Designing a minibinder against bacterial single-stranded DNA-binding protein

A phenylalanine on one of the target's strands marks this site, offering a broad aromatic face amid aliphatic and acidic side chains. The target is a bacterial single-stranded DNA-binding protein, and the binder is a helical miniprotein of 68 residues. Every structure and binding outcome here is computed, and none is measured in an assay.

Target sequence: MRKEQDNKPDFLRDINTAIMEELTAGGIKDNAAGLAGELKEVEEVTELCGLRFNGYLAKIETPRPRGTLDEVIVAFTDAAISKEEGDIAGFEIAIGSKVLVSGKVQTLKDFESGKVLVFILADFLAMVKNPMLQDDVALRGVIAHEPIYRTTPRGKRITDISVIVKNELTGNKCFIPCICWQEQADEVAGWQRGDTVELLGRYQSRQYEKVIDTDSGSREQRTAYEVSVQLINRKEQAGNEK

Starting binder: MKISHEELLTLAFIASFLGEPKSWRFLAKVLNGTPTEEDIEEFLEDLRKVPEEEFQRALYYYEVSVNR

Co-folded model of the target and the binder:
């Protein structure tokens, strides 16, 4: 279809401008995640990191366009499970099911272990026959600490930021680990604690090795969970340099 | 009137970025099979009521998502 190419660049540019104005006006959703994938694990739980939570903790496998698989941690209660007419009882979410999930990106810290759970707190979960590739996160929040710029051994430039959003379970704050890449990382490295940011990205997982005993050199495979940033913008601090 | 399955799926995907539970429910219906004519008419009517700036934001997120 030749018509589609003629308008795409102008269309996207106009949309980018409108979105930036909306973000500065505070009309965009502060925290939204949507994803589709295959249910690989589900466990009934009565707590998350010491907080009372009567529901389920699940792992969903979400493919990227080029085939890499992300492991997405999802927490939900029976209230999130979609029930269509003639559809499934609340406990028929079965391993291997293809699911569509929406919710909010959250973190909880277990202060005894020091581990951080990075997960989607789902408000909607449904089984679907033919899921699309979908792993989308939109956040608006405040940079919690000075950005951390680093270069991986393979030469990838990254900047770590921690974005403050509302903790839906406690009513206080939680800190979302976000990774910016390459030219975007270079720009974000110069941003400051307290900057308001708005971003679009995906929830991702990655494997790494951690030295667990420095004396013996023992290593353990660990999984890191984070938001991989695709687009990010900053609102300048109003009326102040800092 | 006549909307193709592909067009309906595209609109449903765009609408999912509005974040409303009913938008996700309709997307699930489309992904599972053909929604009823009533479902489609209700969805389109609801979409017409969405403020333009909210729809443009959803459309922007959709475009970023599919062009990643």
């Amino acid at each position: 279809m030749r018509k589609e190419q003629d308008n795409k660049p102008d269309f996207l540019r106009d949309i980018n401008t409108a979105i930036m104005e909306e973000l500065t006006a505070g009309g965009i959703k502060d925290n939204a995640a949507g994803l589709a994938g295959e249910l690989k694990e589900v466990e009934e739980v009565t707590e998350l990191c010491g907080l009372r939570f009567n529901g389920y903790l699940a792992k969903i496998e979400t493919p990227r366009p080029r085939g890499t698989l992300d492991e997405v941690i999802v927490a939900f209660t029976d209230a999130a499970i979609s029930k269509e007419e003639g559809d499934i009882a609340g406990f028929e979410i079965a391993i291997g099911s293809k699911v569509l999930v929406s919710g909010k990106v959250q973190t909880l810290k277990d202060f005894e272990s020091g581990k951080v759970l990075v997960f989607i707190l789902a408000d909607f979960l449904a089984m679907v026959k033919n899921p699309m590739l979908q792993d989308d996160v939109a956040l608006r929040g405040v940079i919690a600490h000075e950005p951390i710029y680093r270069t991986t051994p393979r030469g990838k430039r990254i900047t770590d930021i921690s974005v403050i959003v509302k903790n839906e379970l406690t009513g206080n704050k939680c800190f979302i680990p976000c990774i910016c890449w390459q030219e975007q990382a270079d720009e974000v490295a110069g941003w400051q604690r307290g900057d308001t940011v708005e971003l679009l990205g995906r929830y991702q997982s990655r494997q790494y090795e951690k030295v667990i005993d420095t004396d013996s050199g023992s290593r353990e495979q660990r999984t890191a969970y984070e938001v991989s940033v695709q687009l990010i913008n900053r609102k300048e601090q109003a009326g102040n340099e800092k | 009137m006549k909307i193709s399955h592909e067009e309906l799926l595209t609109l449903a995907f765009i609408a999912s970025f509005l974040g409303e539970p009913k938008s996700w429910r309709f997307l699930a219906k489309v992904l599972n099979g053909t929604p009823t004519e009533e479902d489609i008419e209700e969805f389109l009517e609801d979409l017409r009521k969405v403020p333009e700036e909210e729809f443009q934001r959803a459309l922007y997120y959709y475009e970023v998502s599919v062009n990643r």

At the start, the binder's helix 2 lays W24 against target L100 and F124, helix 1 reaches target M132 and D136, and helix 4 spans target I19, L200 and Q230. Each mutant is made from the working design, the best so far, and replaces it only if predicted to bind better.

1. True or false: P21R+Y60K would outperform the starting binder? True, by prediction, and it becomes the working design. In helix 2, P21 has no lasting contact, whereas arginine hydrogen-bonds to the backbone of target A79, A80 and D123 and leans on F124. In helix 4, lysine gives up tyrosine's packing against target I15, N16 and I19, only grazing L231. Arginine seems the likelier source of the gain, but the substitutions arrive together and the binder shifts.

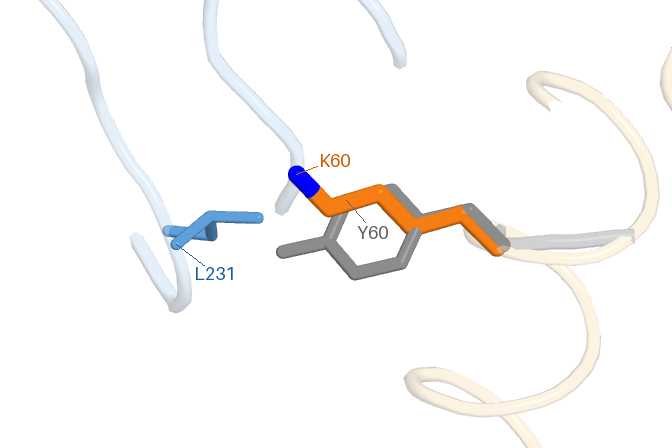
Y60K beside target L231, with the old side chain gray, the new one orange and the target blue. Here and below, any dashes link polar atoms that lie close in one sampled model; the text goes by what most predictions agree on, which may be fewer bonds.

2. Would dropping N32Y+Y61L mean missing a better binder? No, predicted binding falls sharply. N32 in helix 2 hydrogen-bonds to the backbone of target M127 and K129, while Y61 in helix 4 covers target I28, A138 and L200. The mutant cannot be placed reliably, so we can only infer that the compact amide, the broad ring or both are missed.

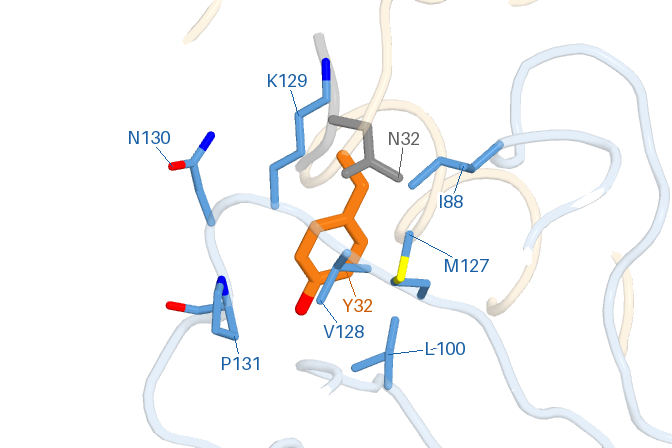
N32Y overlaid on the earlier pose, near target M127, V128 and K129.

3. Is P51T+E52L a stronger binder than the working design, or a weaker one? Weaker, as modelled. Loop position 51 trades a glancing contact with target I19 for one with L23. In helix 4, glutamate rests against target N16, but leucine finds no partner in the shifted pose, perhaps leaving a greasy side chain exposed.

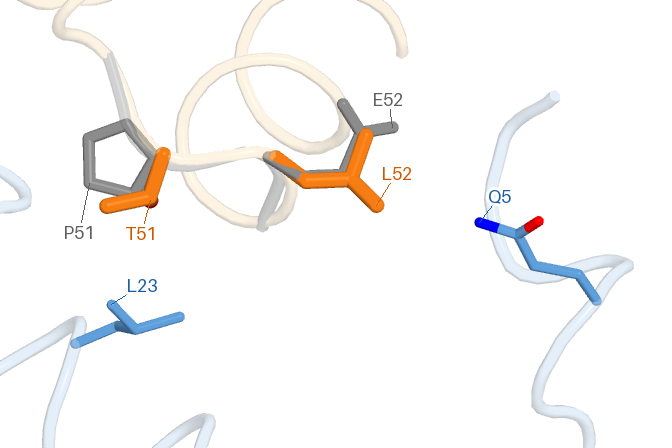
P51T and E52L with target Q5 and L23.

4. Is it true that E52S+A58H would beat the working design? No, it is predicted to do far worse. Both sit in helix 4: serine loses glutamate's contact with target N16, while histidine reaches target P9 and F11, which alanine does not. The binder moves, separating its F13 and L27 from target M132 and its W24 from target Q134, losses that probably outweigh the new packing.

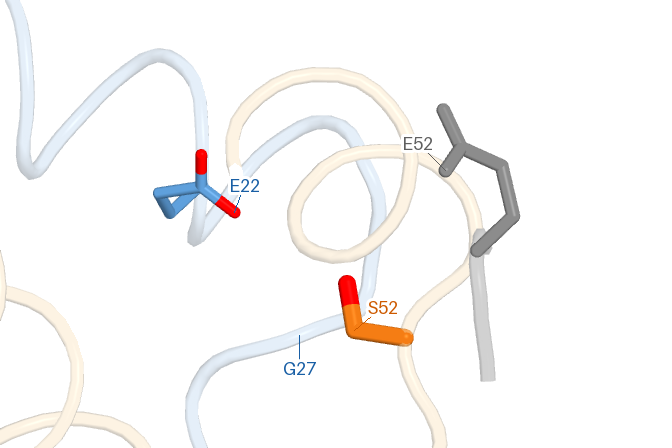
E52S with target E22 and G27.

5. If we set F17L+G19D aside, do we lose a better binder? No, computed binding is much weaker. F17 in helix 1 lies against target D136, and the backbone of loop residue G19 hydrogen-bonds to target K29. Glycine may permit a turn that aspartate resists, but the mutant has no dependable pose to check this against.

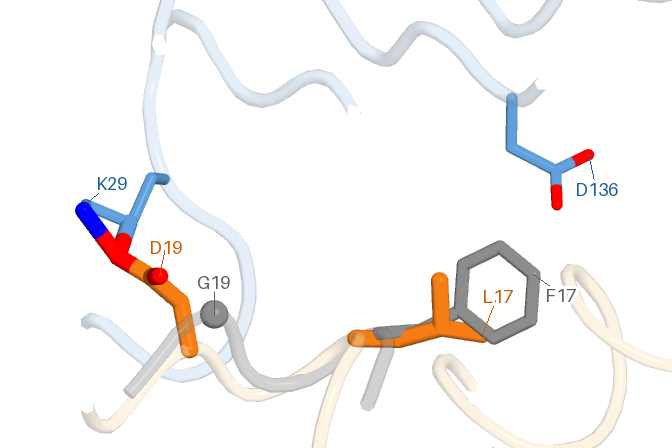
F17L and G19D with target K29 and D136.

6. Which describes E7K+F55W, stronger or weaker? Neither: predicted binding is about equal, so the working design stays. Position 7 in helix 1 holds no contact with either charge. F55 in helix 4 merely brushes target L12, and tryptophan settles on nothing. Although the pose shifts, there seems little here to lose.

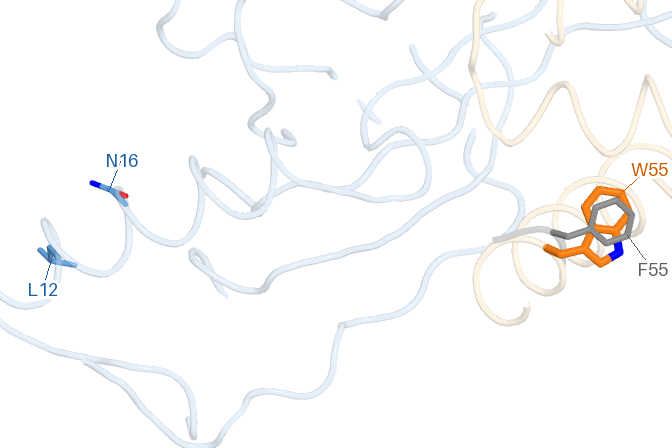
F55W with target L12 and N16.

7. True or false: L11V+P51S would improve on the working design? False, it is expected to bind less well. L11 in helix 1 nestles against target F11 and L12, which the shorter valine apparently cannot reach. Serine also loses proline's faint contact with target I19. The repositioned binder gains a salt bridge from its K29 to target E84, evidently too little compensation.

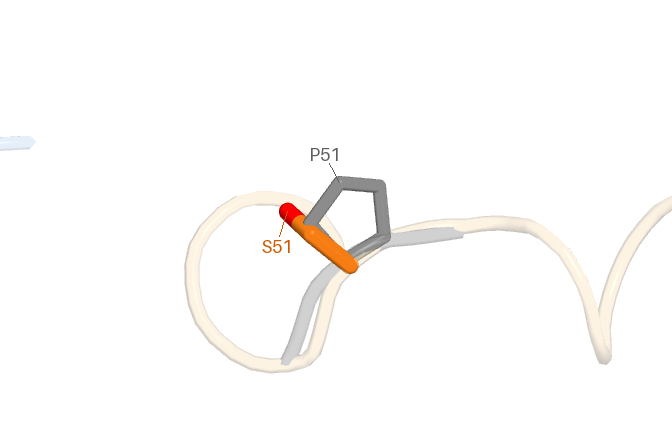
P51S, with no target residue near enough to draw.

8. Would skipping I3V+K29L cost us a better binder? No, modelled binding is about the same. Loop residue I3 only skims target F11, so valine forfeits little. In helix 2, lysine and leucine alike hardly meet target E85, suggesting that this charge contributes little.

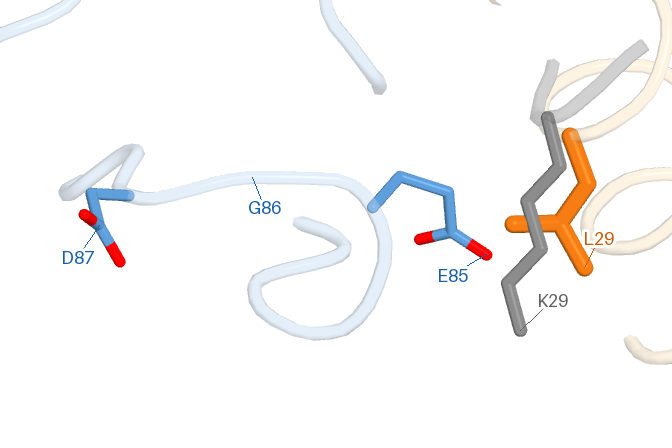
K29L with target E85, G86 and D87.

9. Does L27A+E54Q bind more strongly or more weakly? Far more weakly, by prediction. L27 in helix 2 bridges target L100 and M132, whereas alanine scarcely reaches L100. In helix 4, glutamine loses only a slight touch on target G27. The pose shifts, and the missing hydrophobic bulk is the more plausible cause.

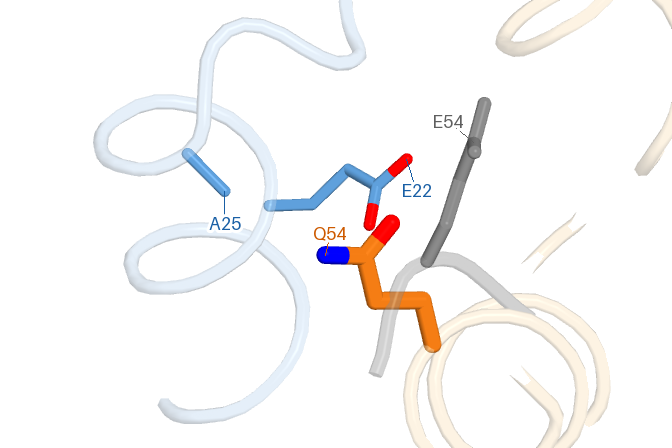
E54Q with target E22 and A25.

10. Is it true that R48K+R68P would outdo the working design? No, predicted binding declines. R48 in helix 3 has just a marginal contact with target I15 to lose. The terminal R68, however, forms a salt bridge with target D136 and hydrogen-bonds to target Q230 and the D135 backbone. Proline, lacking both charge and donors, only grazes Q230, which probably costs more than escaping the like charge of target R202 saves.

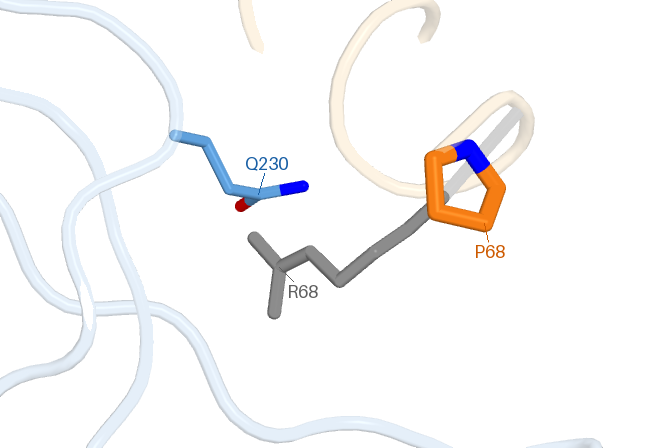
R68P with target Q230.

11. Would leaving out R21E+W24E mean missing an improvement? No, computed binding drops steeply. Glutamate at 21 cannot donate arginine's hydrogen bonds to the target backbone. At 24 it still meets target L100, S102 and F124 but loses tryptophan's reach to G34 and Q134. Acids near target D123 and a hydrophobic patch are plausibly unfavorable, though their separate costs are unknown.

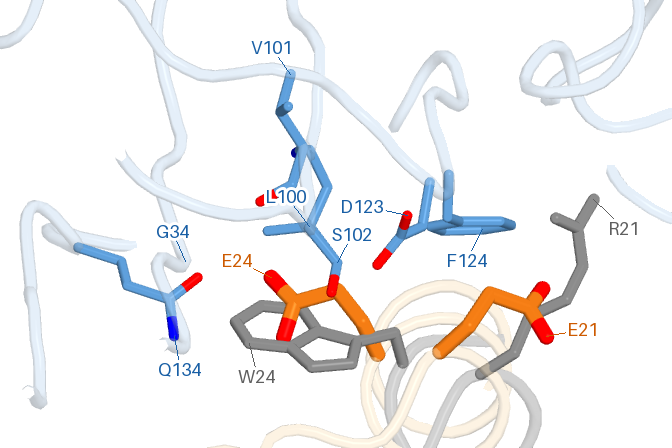
R21E and W24E with target L100, S102, D123 and F124.

12. Stronger or weaker: where does F13H+G33D fall? Stronger, as predicted, and both substitutions join the working design. Histidine in helix 1 keeps phenylalanine's contact with target M132 but loses Q134. In the loop, aspartate hydrogen-bonds to target N130, where glycine offers no steady contact. That bond may explain the gain, although the pose also changes.

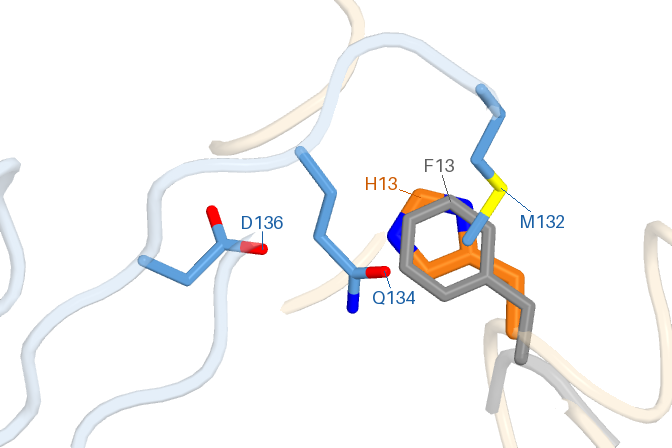
F13H with target M132, Q134 and D136.

13. True or false: H5Y+E63L would surpass the working design? True in the prediction, so both carry forward. Position 5 in helix 1 stays out of contact. In helix 4, leucine replaces an unengaged glutamate and settles against target I19, as binder V64 now does too. Binder K60 gains a salt bridge to target E22, and W24 a hydrogen bond to target S102. Better hydrophobic cover of the target helix is a reasonable explanation.

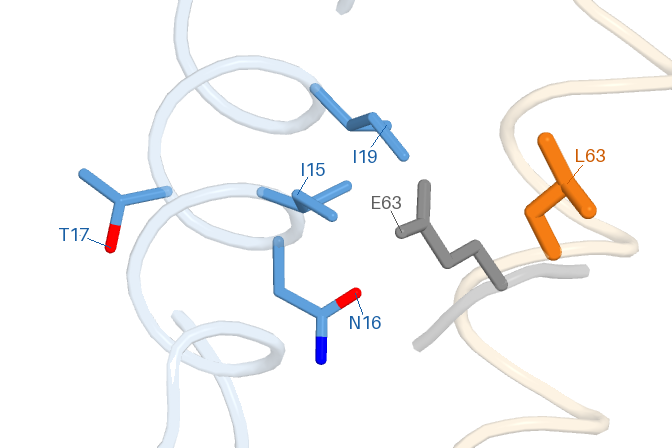
E63L with target I15, N16 and I19.

14. If we pass over R21S+L27I, do we miss a better binder? No, it is expected to bind far less well. Serine loses all of arginine's contacts, and isoleucine keeps target L100 but not M132. As the binder shifts, its K60 also loses the salt bridge to target E22. New hydrogen bonds from helix 1 to target Q134 and D136 apparently cannot make up the difference.

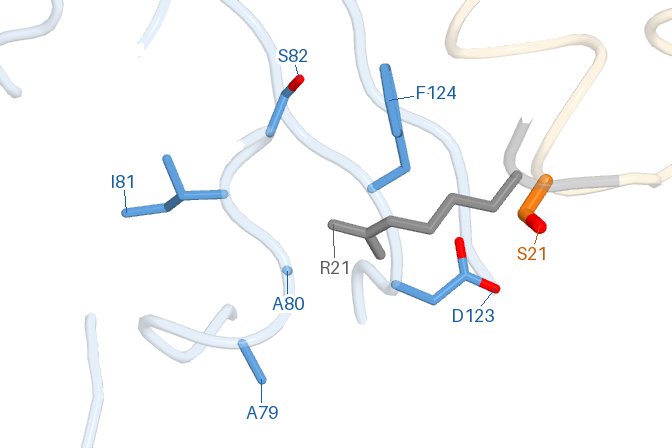
R21S with target A79, A80, D123 and F124.

15. Which fits R25F+L27F, a stronger binder or a weaker one? A weaker one, as modelled. In helix 2, F25 lies against target S82, E84 and F124, which arginine only brushes, and F27 retains target L100 and M132. These local contacts do not explain the decline. The cost may lie elsewhere, since binder D33 and K60 lose their bonds to target N130 and E22.

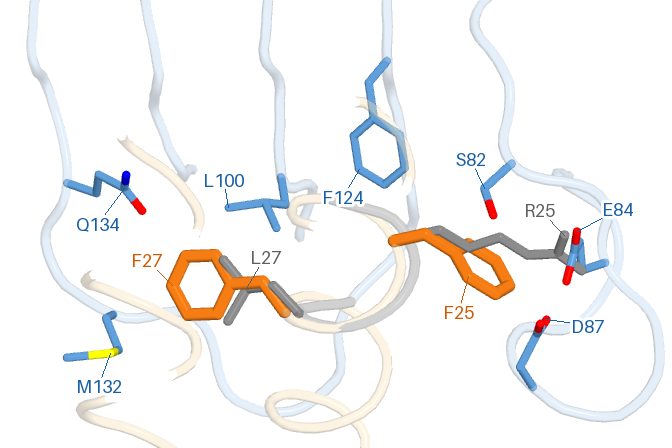
R25F and L27F with target S82, E84, L100, F124 and M132.

16. Is it true that L27V+K60E would bind better than the working design? No, predicted binding is far poorer. Valine, like alanine and isoleucine, falls short of target M132. Glutamate at 60 gives up lysine's packing along the target helix and its salt bridge with target E22, which it may instead repel. Either substitution could account for the loss.

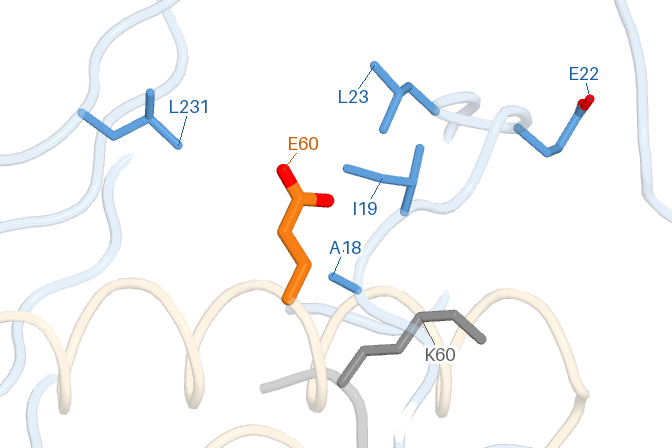
K60E with target I19, E22 and L23.

The best design overall is mutant 13, which carries P21R+Y60K, F13H+G33D and H5Y+E63L. It has a confidently modelled interface and is predicted to bind far better than the start.

Final binder: MKISYEELLTLAHIASFLGERKSWRFLAKVLNDTPTEEDIEEFLEDLRKVPEEEFQRALKYYLVSVNR

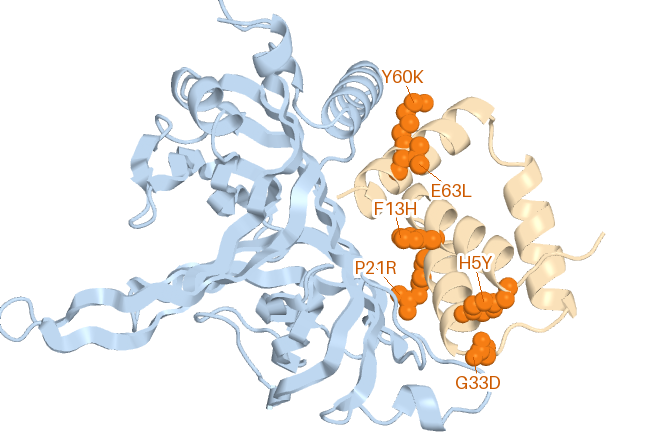
The final complex, with the target pale blue, the binder pale orange and side chains that differ from the start as orange spheres.

What, then, does this target want? Against its strands, the predictions favor an arginine at binder position 21 to donate hydrogen bonds to the backbone beside target F124, a tryptophan at 24 for broad packing, and a leucine at 27 to span target L100 and M132. Compact polar side chains at 32 and 33 suit the target stretch from M127 to N130, and the binder's F17 and G19 appear worth keeping.

Along helix 4 and the tail, they favor lysine at 60 facing target E22, an aromatic ring at 61, aliphatic side chains at 63 and 64 over target I19, and arginine at 68 for target D136. They disfavor acids at 21, 24 or 60, smaller or beta-branched residues at 27, and new packing that comes at the expense of established contacts. Because every substitution comes paired with another, each preference remains an inference.